# Substitutions in a minibinder against a HAD family phosphatase

The target is a HAD family phosphatase from Bacteroidales.

Target sequence: MKQIKNIVFDFGGVVISLDREQAVKAFERIGVREADSLLGKYHQQGIFQEVENGNIDAETFRCELSKICGKELTYQDVENGWKGFVTDVPQYKLDYLNELRKKYKVYILSNTNPYVMGWARSNAFTSAGKPLDAYVDKIYTSYEAGSTKPDPGIFNYMIKDSKLNPAETIFVDDGAANIVIGKELGFITMQPENGEDWRQKLEKLL

Starting binder sequence: MSSRPLRAYFSEEEVRGYSPETLDEVIEALARRADYLKRNGKGKDSAENIKEVIEELRKRREEKARQ

In silico complex, binder last:
Amino acid sequence: MKQIKNIVFDFGGVVISLDREQAVKAFERIGVREADSLLGKYHQQGIFQEVENGNIDAETFRCELSKICGKELTYQDVENGWKGFVTDVPQYKLDYLNELRKKYKVYILSNTNPYVMGWARSNAFTSAGKPLDAYVDKIYTSYEAGSTKPDPGIFNYMIKDSKLNPAETIFVDDGAANIVIGKELGFITMQPENGEDWRQKLEKLL
Amino acid sequence: MSSRPLRAYFSEEEVRGYSPETLDEVIEALARRADYLKRNGKGKDSAENIKEVIEELRKRREEKARQ
């Protein structure tokens, strides 16, 4: 029997629930007419990709987006645009992540940006006033790693820092390309759908 | 045209459930991985296995586009 020591969760589509169309509308409302082509379910384009890759920081993104919109955007305007992805932050999933930490190391591995993470790591993340950090052992982000899933770079960044062994680790992600690369790198994988209560599926692997 | 390499990565149910767009993303990710393995001289057999999987996924992708 394979002994599991670590569980790695995607953030968007797994821990929190997403709606890409809601995000597109949020960015369109502030003047990003091409938001539909720039925002994908799993891949972003242009400066949206650059901020996720860590090639530009939050302030550079805000400045470039302001140029695109033809008006000065605040940090809050941009954060509200990005939070347009979020439809639900289900407390029961967060509580479950924290419960898993009694026996496993629990990590986040996320294609994300400083605006979403600024919110998620704040006390505004939950109605209980607890940030994402309260529920997991560590958060690994694409912009800190300089690499986005499914590119192996972000996985290698996490492996180097955590010393986890993929063969003892379940990787949970709703993106098929991310799952296939996780399998290729030696992870045990599970692919839920966005918004799914996947707890029973995960328990079968433990 | 063996389904053996494909089944190392996917069940038939998974492949049937993927949209053409999802298949394009998966193929691209695998292609980048195969190129990396080939250039770095590690996992040559893995790179060749991945190429076979890509060829099979491309056939499935083309079949879905005709629907």

All structures and effects on binding described here come from computational prediction, not from laboratory measurement.

## Round 1: E25T+L30I

What happens when binder helix 3 takes two beta-branched residues, E25T+L30I?

Result: Computed binding goes down sharply, and the starting design remains the parent sequence. Originally, binder E25 grazes target Y42, H43 and A177, while L30 rests against target V180. The variant cannot be placed reliably on the target. Beta-branched side chains may suit this helix poorly, but neither substitution can be blamed alone.

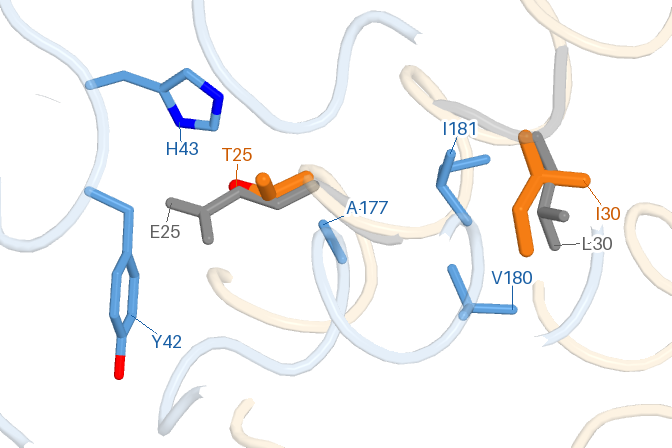
E25T+L30I laid onto the parent's pose near target Y42, H43, A177, V180 and I181, with old side chains in gray, new ones in orange and target residues in blue. In every panel, a dashed line is a polar contact in that particular model; the discussion ignores those that don't recur across predictions.

## Round 2: S46R

How does the design respond to S46R, a long, positive side chain in binder helix 4?

Result: The substitution is expected to enhance affinity and joins the parent sequence. Binder S46 only just reaches target E184, whereas R46 forms a salt bridge with it and a hydrogen bond to its backbone. Arginine appears to supply both the reach and the charge to engage this glutamate.

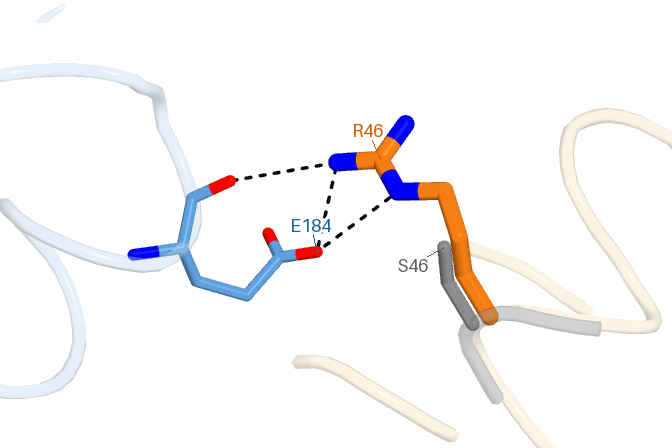
S46R beside target E184.

## Round 3: E25K

What follows from reversing a charge in binder helix 3 with E25K?

Result: The variant is predicted to bind worse, so E25 stays. In the parent sequence, binder E25 lies against target H43. K25 lies against target Y42 instead, as does binder E21. Losing the histidine contact, or bringing a positive charge near target K41, may account for the decline.

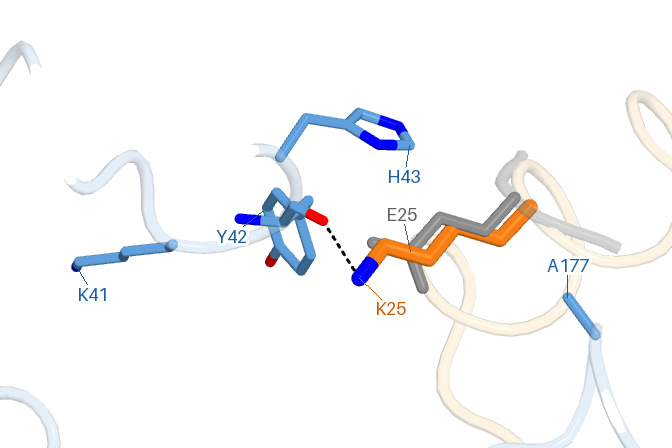
E25K with target K41, Y42, H43 and A177.

## Round 4: Y9D+V26D

What is the effect of Y9D+V26D, which puts aspartates into binder helices 1 and 3?

Result: The pair is predicted to be strongly deleterious and is dropped. Binder Y9 normally covers target V180 and E184 and makes a backbone hydrogen bond to K183, while binder V26 meets target A176 and A177. No dependable bound arrangement emerges for the variant. Burying carboxylates against largely nonpolar surface is probably costly, although the two effects are not separated.

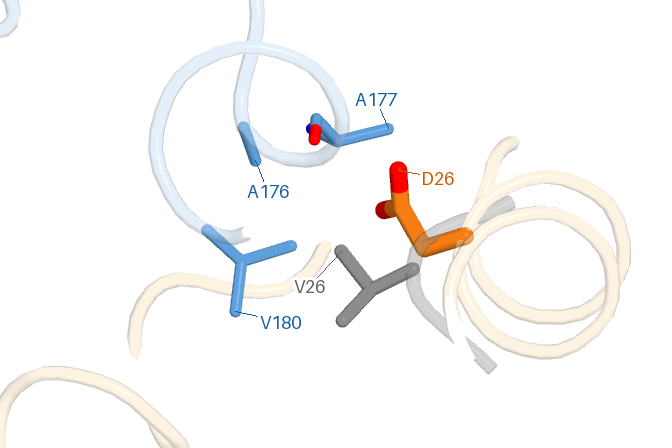
V26D laid onto the parent's pose, with target A176, A177 and V180.

## Round 5: L30F

How does an aromatic ring fare in binder helix 3, as L30F?

Result: A large reduction in affinity is expected, and the parent sequence keeps L30. Both side chains contact target V180. Elsewhere, binder Y9 shifts from target V180 to K183, and binder A29 picks up target A177. These modest changes do not explain so large a drop, though the rigid ring may fit the space poorly.

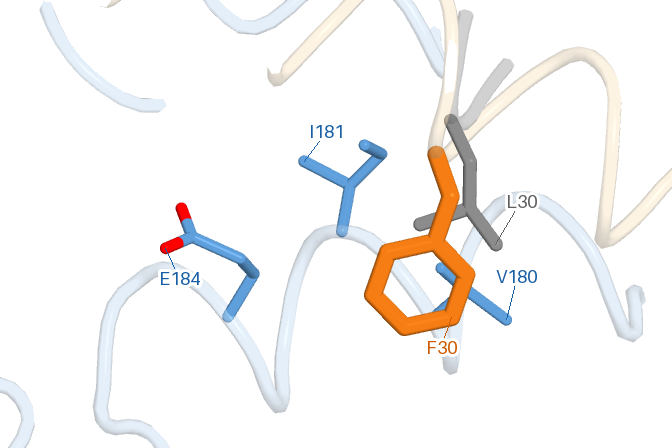
L30F with target V180, I181 and E184.

## Round 6: A29F

What does enlarging an alanine of binder helix 3, through A29F, do?

Result: The design is predicted to bind far worse, and A29 is retained. Its methyl group sits against target P150 and I181. F29 touches these plus A177 and V180, but binder R33 loses target I181 and binder I50 loses target E184. The ring plausibly acts as a wedge, adding local contacts while displacing others.

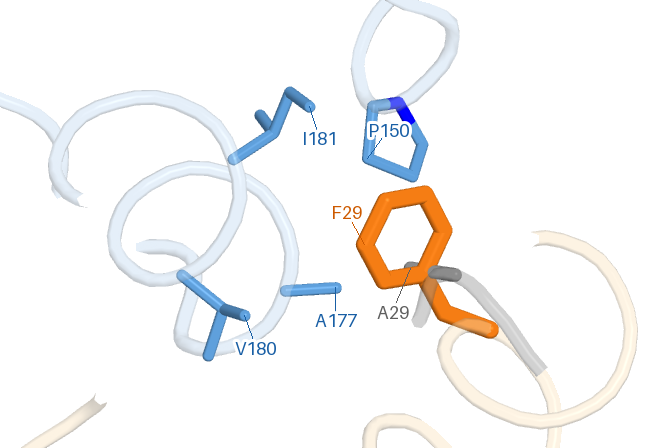
A29F among target P150, A177, V180 and I181.

## Round 7: F10L+I50L

What comes of F10L+I50L, with leucines in the binder's first loop and helix 4?

Result: Computed binding goes up, and both substitutions enter the parent sequence. Binder L10 contacts target V180 just as F10 does, and binder L50 takes over the contact of I50 with target E184. The partners are unchanged, so a subtler improvement in shape is possible, but neither leucine can be credited individually.

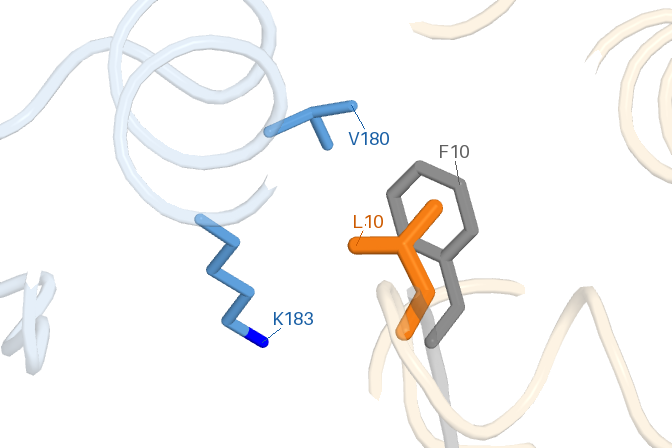
F10L with target V180 and K183.

## Round 8: A8V

Does the added nonpolar bulk of A8V, in binder helix 1, make a difference?

Result: It is predicted to be neutral and is not carried forward. Binder A8 brushes target K183, while V8 has no lasting contact with the target. Binder Y9 moves from target V180 to K183, and binder Y18 loses its hydrogen bond to target Q191, with no apparent net cost.

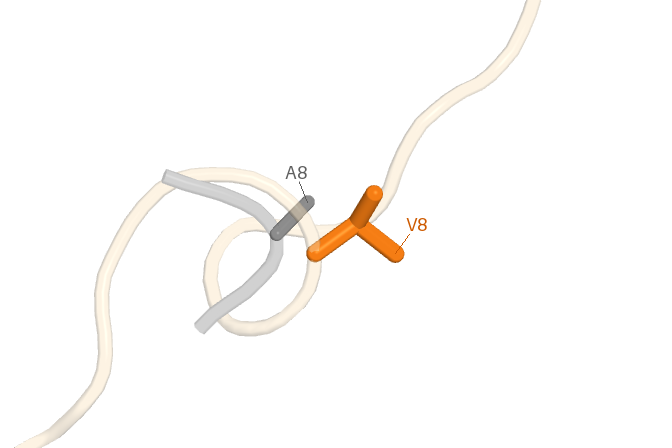
A8V, with no target residue close enough to be drawn.

## Round 9: A29R

What if binder helix 3 receives a flexible, charged residue through A29R?

Result: Computed binding goes down steeply, leaving the parent sequence unchanged. Binder R29 keeps alanine's contacts with target P150 and I181 and adds a salt bridge to D151. Binder E14 and E25 gain contacts with target K183 and A177, respectively, while Y9 loses target V180 and Y18 its bond to target Q191. Together with A29F, this suggests that position 29 has too little room for a large residue, even one that finds a charged partner.

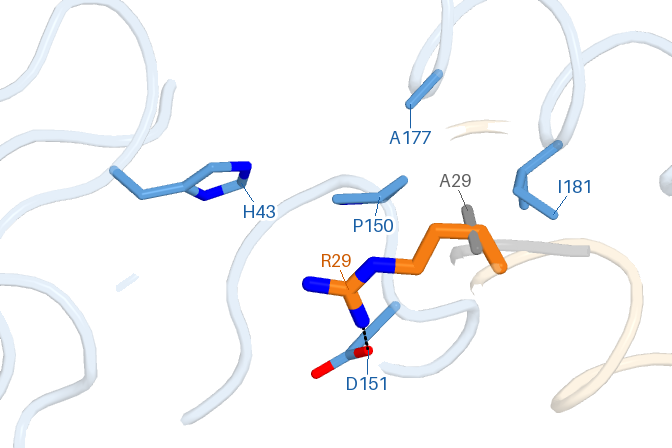
A29R with target H43, P150, D151, A177 and I181.

## Round 10: L50A

How does trimming a side chain in binder helix 4, by L50A, affect the design?

Result: Predicted affinity is about the same, and L50 stays. The leucine leans on target E184, whereas alanine makes no consistent target contact. Binder E14 gains a salt bridge to target K183 as the Y9 contact with target V180 and the Y18 bond to target Q191 lapse. The direct contact from position 50 seems dispensable.

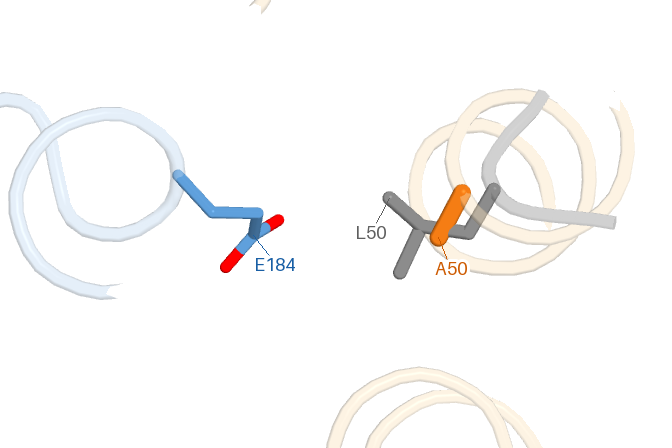
L50A near target E184.

## Round 11: Y18W

What does a larger aromatic residue do in the binder loop before helix 3, as Y18W?

Result: Computed binding holds steady, so the parent sequence keeps Y18. Tyrosine touches target A176 and hydrogen-bonds to Q191. Tryptophan keeps A176 and exchanges that bond for contact with V180, perhaps an even trade. Again, binder E14 pairs with target K183 and binder Y9 leaves target V180.

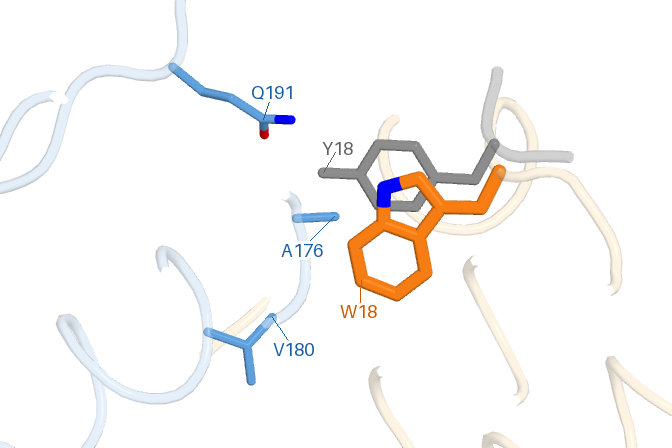
Y18W with target A176, V180 and Q191.

## Round 12: R46M

What happens when R46M makes this binder helix 4 side chain uncharged but still long?

Result: The substitution is expected to reduce affinity and is discarded. The salt bridge from binder R46 to target E184 gives way to a glancing contact. Binder L50 also loses target E184, Y9 loses target V180, and Y18 loses its bond to target Q191. With serine and methionine both trailing arginine, charge probably matters here beyond length alone.

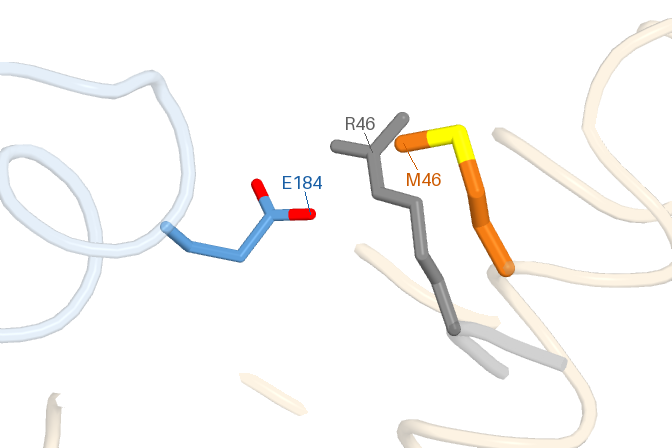
R46M beside target E184.

## Round 13: A8Q

How does a polar amide fare in binder helix 1, as A8Q?

Result: A8Q is predicted to be beneficial and becomes part of the parent sequence. Like alanine, Q8 only skims target K183, while neighboring binder Y9 gains contact with that lysine. Y9 gains it with the neutral A8V too, so the contacts do not clearly explain the improvement. Glutamine may simply suit a helical site at the edge of the interface.

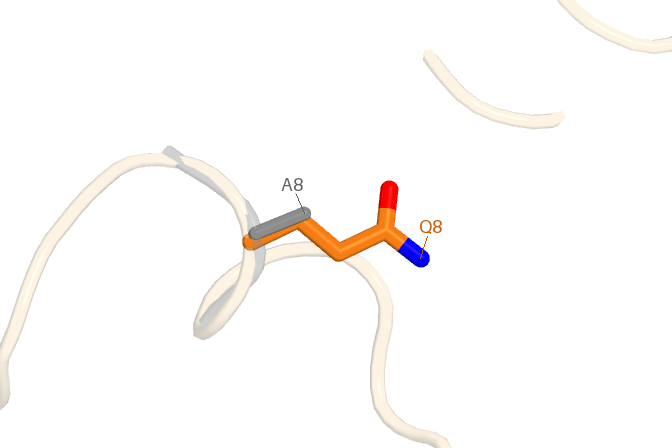
A8Q, with no target residue near enough to appear.

## Round 14: T22E

What follows from adding a negative charge to binder helix 3 with T22E?

Result: Affinity is expected to be essentially unchanged, and T22 is kept. Threonine makes only faint contact with target A176. E22 settles against it more fully, and binder Y18 comes to rest against target Q191, but these additions apparently bring no net benefit.

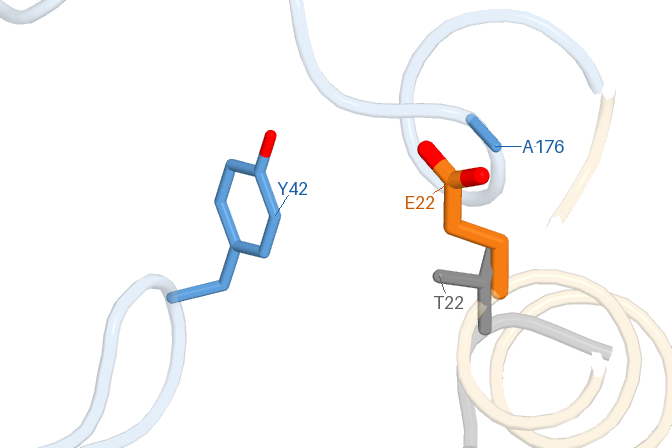
T22E with target Y42 and A176.

## Round 15: Y9F

What is the effect of removing a hydroxyl group from binder helix 1 through Y9F?

Result: The variant is predicted to bind worse, so Y9 remains. Binder F9 preserves the contact and backbone hydrogen bond with target K183 but loses V180 and E184, and binder Y18 loses its bond to target Q191. The hydroxyl may help position the ring, although no hydrogen bond from it to the target is evident.

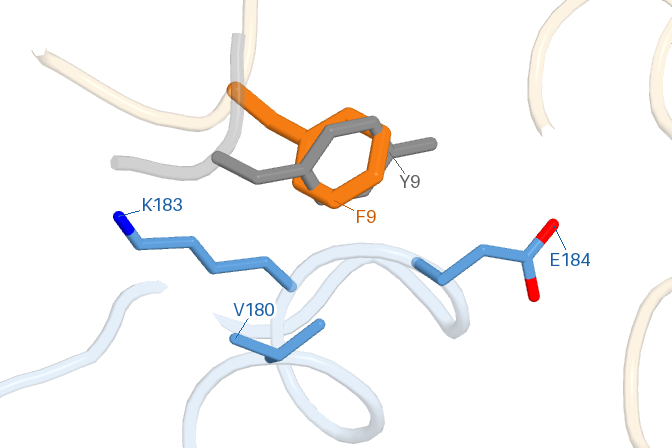
Y9F with target V180, K183 and E184.

## The final design: A8Q+F10L+S46R+I50L

The best design carries A8Q+F10L+S46R+I50L. It is predicted to bind far better than the starting design, and its interface is modelled with confidence.

Final binder sequence: MSSRPLRQYLSEEEVRGYSPETLDEVIEALARRADYLKRNGKGKDRAENLKEVIEELRKRREEKARQ

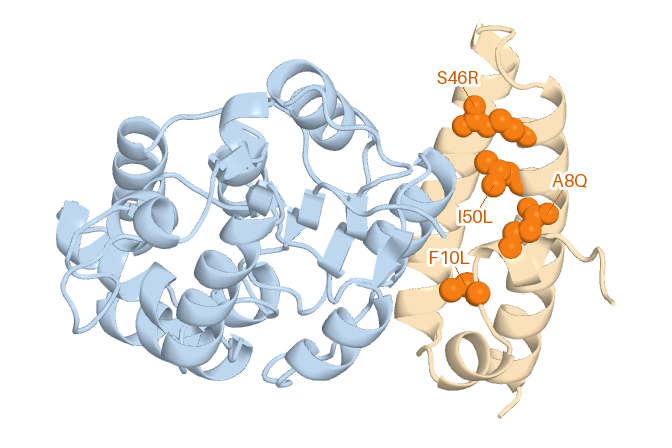
The whole final complex, with the target in pale blue, the binder in pale orange and the side chains changed by A8Q+F10L+S46R+I50L as orange spheres.

## What this target wants from a binder

The predictions favor closely fitted nonpolar side chains over target A176, A177, V180, I181 and P150. Binder L10, V26, A29 and L30 provide them, and size appears critical in helix 3: position 29 does best small, and position 30 prefers leucine to phenylalanine.

Around target E184, the models favor positive charge, with salt bridges from binder R33 and R46, although only position 46 is tested directly. Binder position 9 does best as tyrosine, spanning target V180, K183 and E184. Glutamine at binder position 8 and the leucine pair at 10 and 50 are also favored, for less clear reasons, while positions 18, 22 and 50 tolerate the single substitutions tried.

In the binder, the predictions argue against bulk at 29 or 30, lysine at 25, an uncharged residue at 46, phenylalanine at 9, and the combinations Y9D+V26D and E25T+L30I. Extra contacts are not enough when they appear to compromise the fit against the target's nonpolar patch.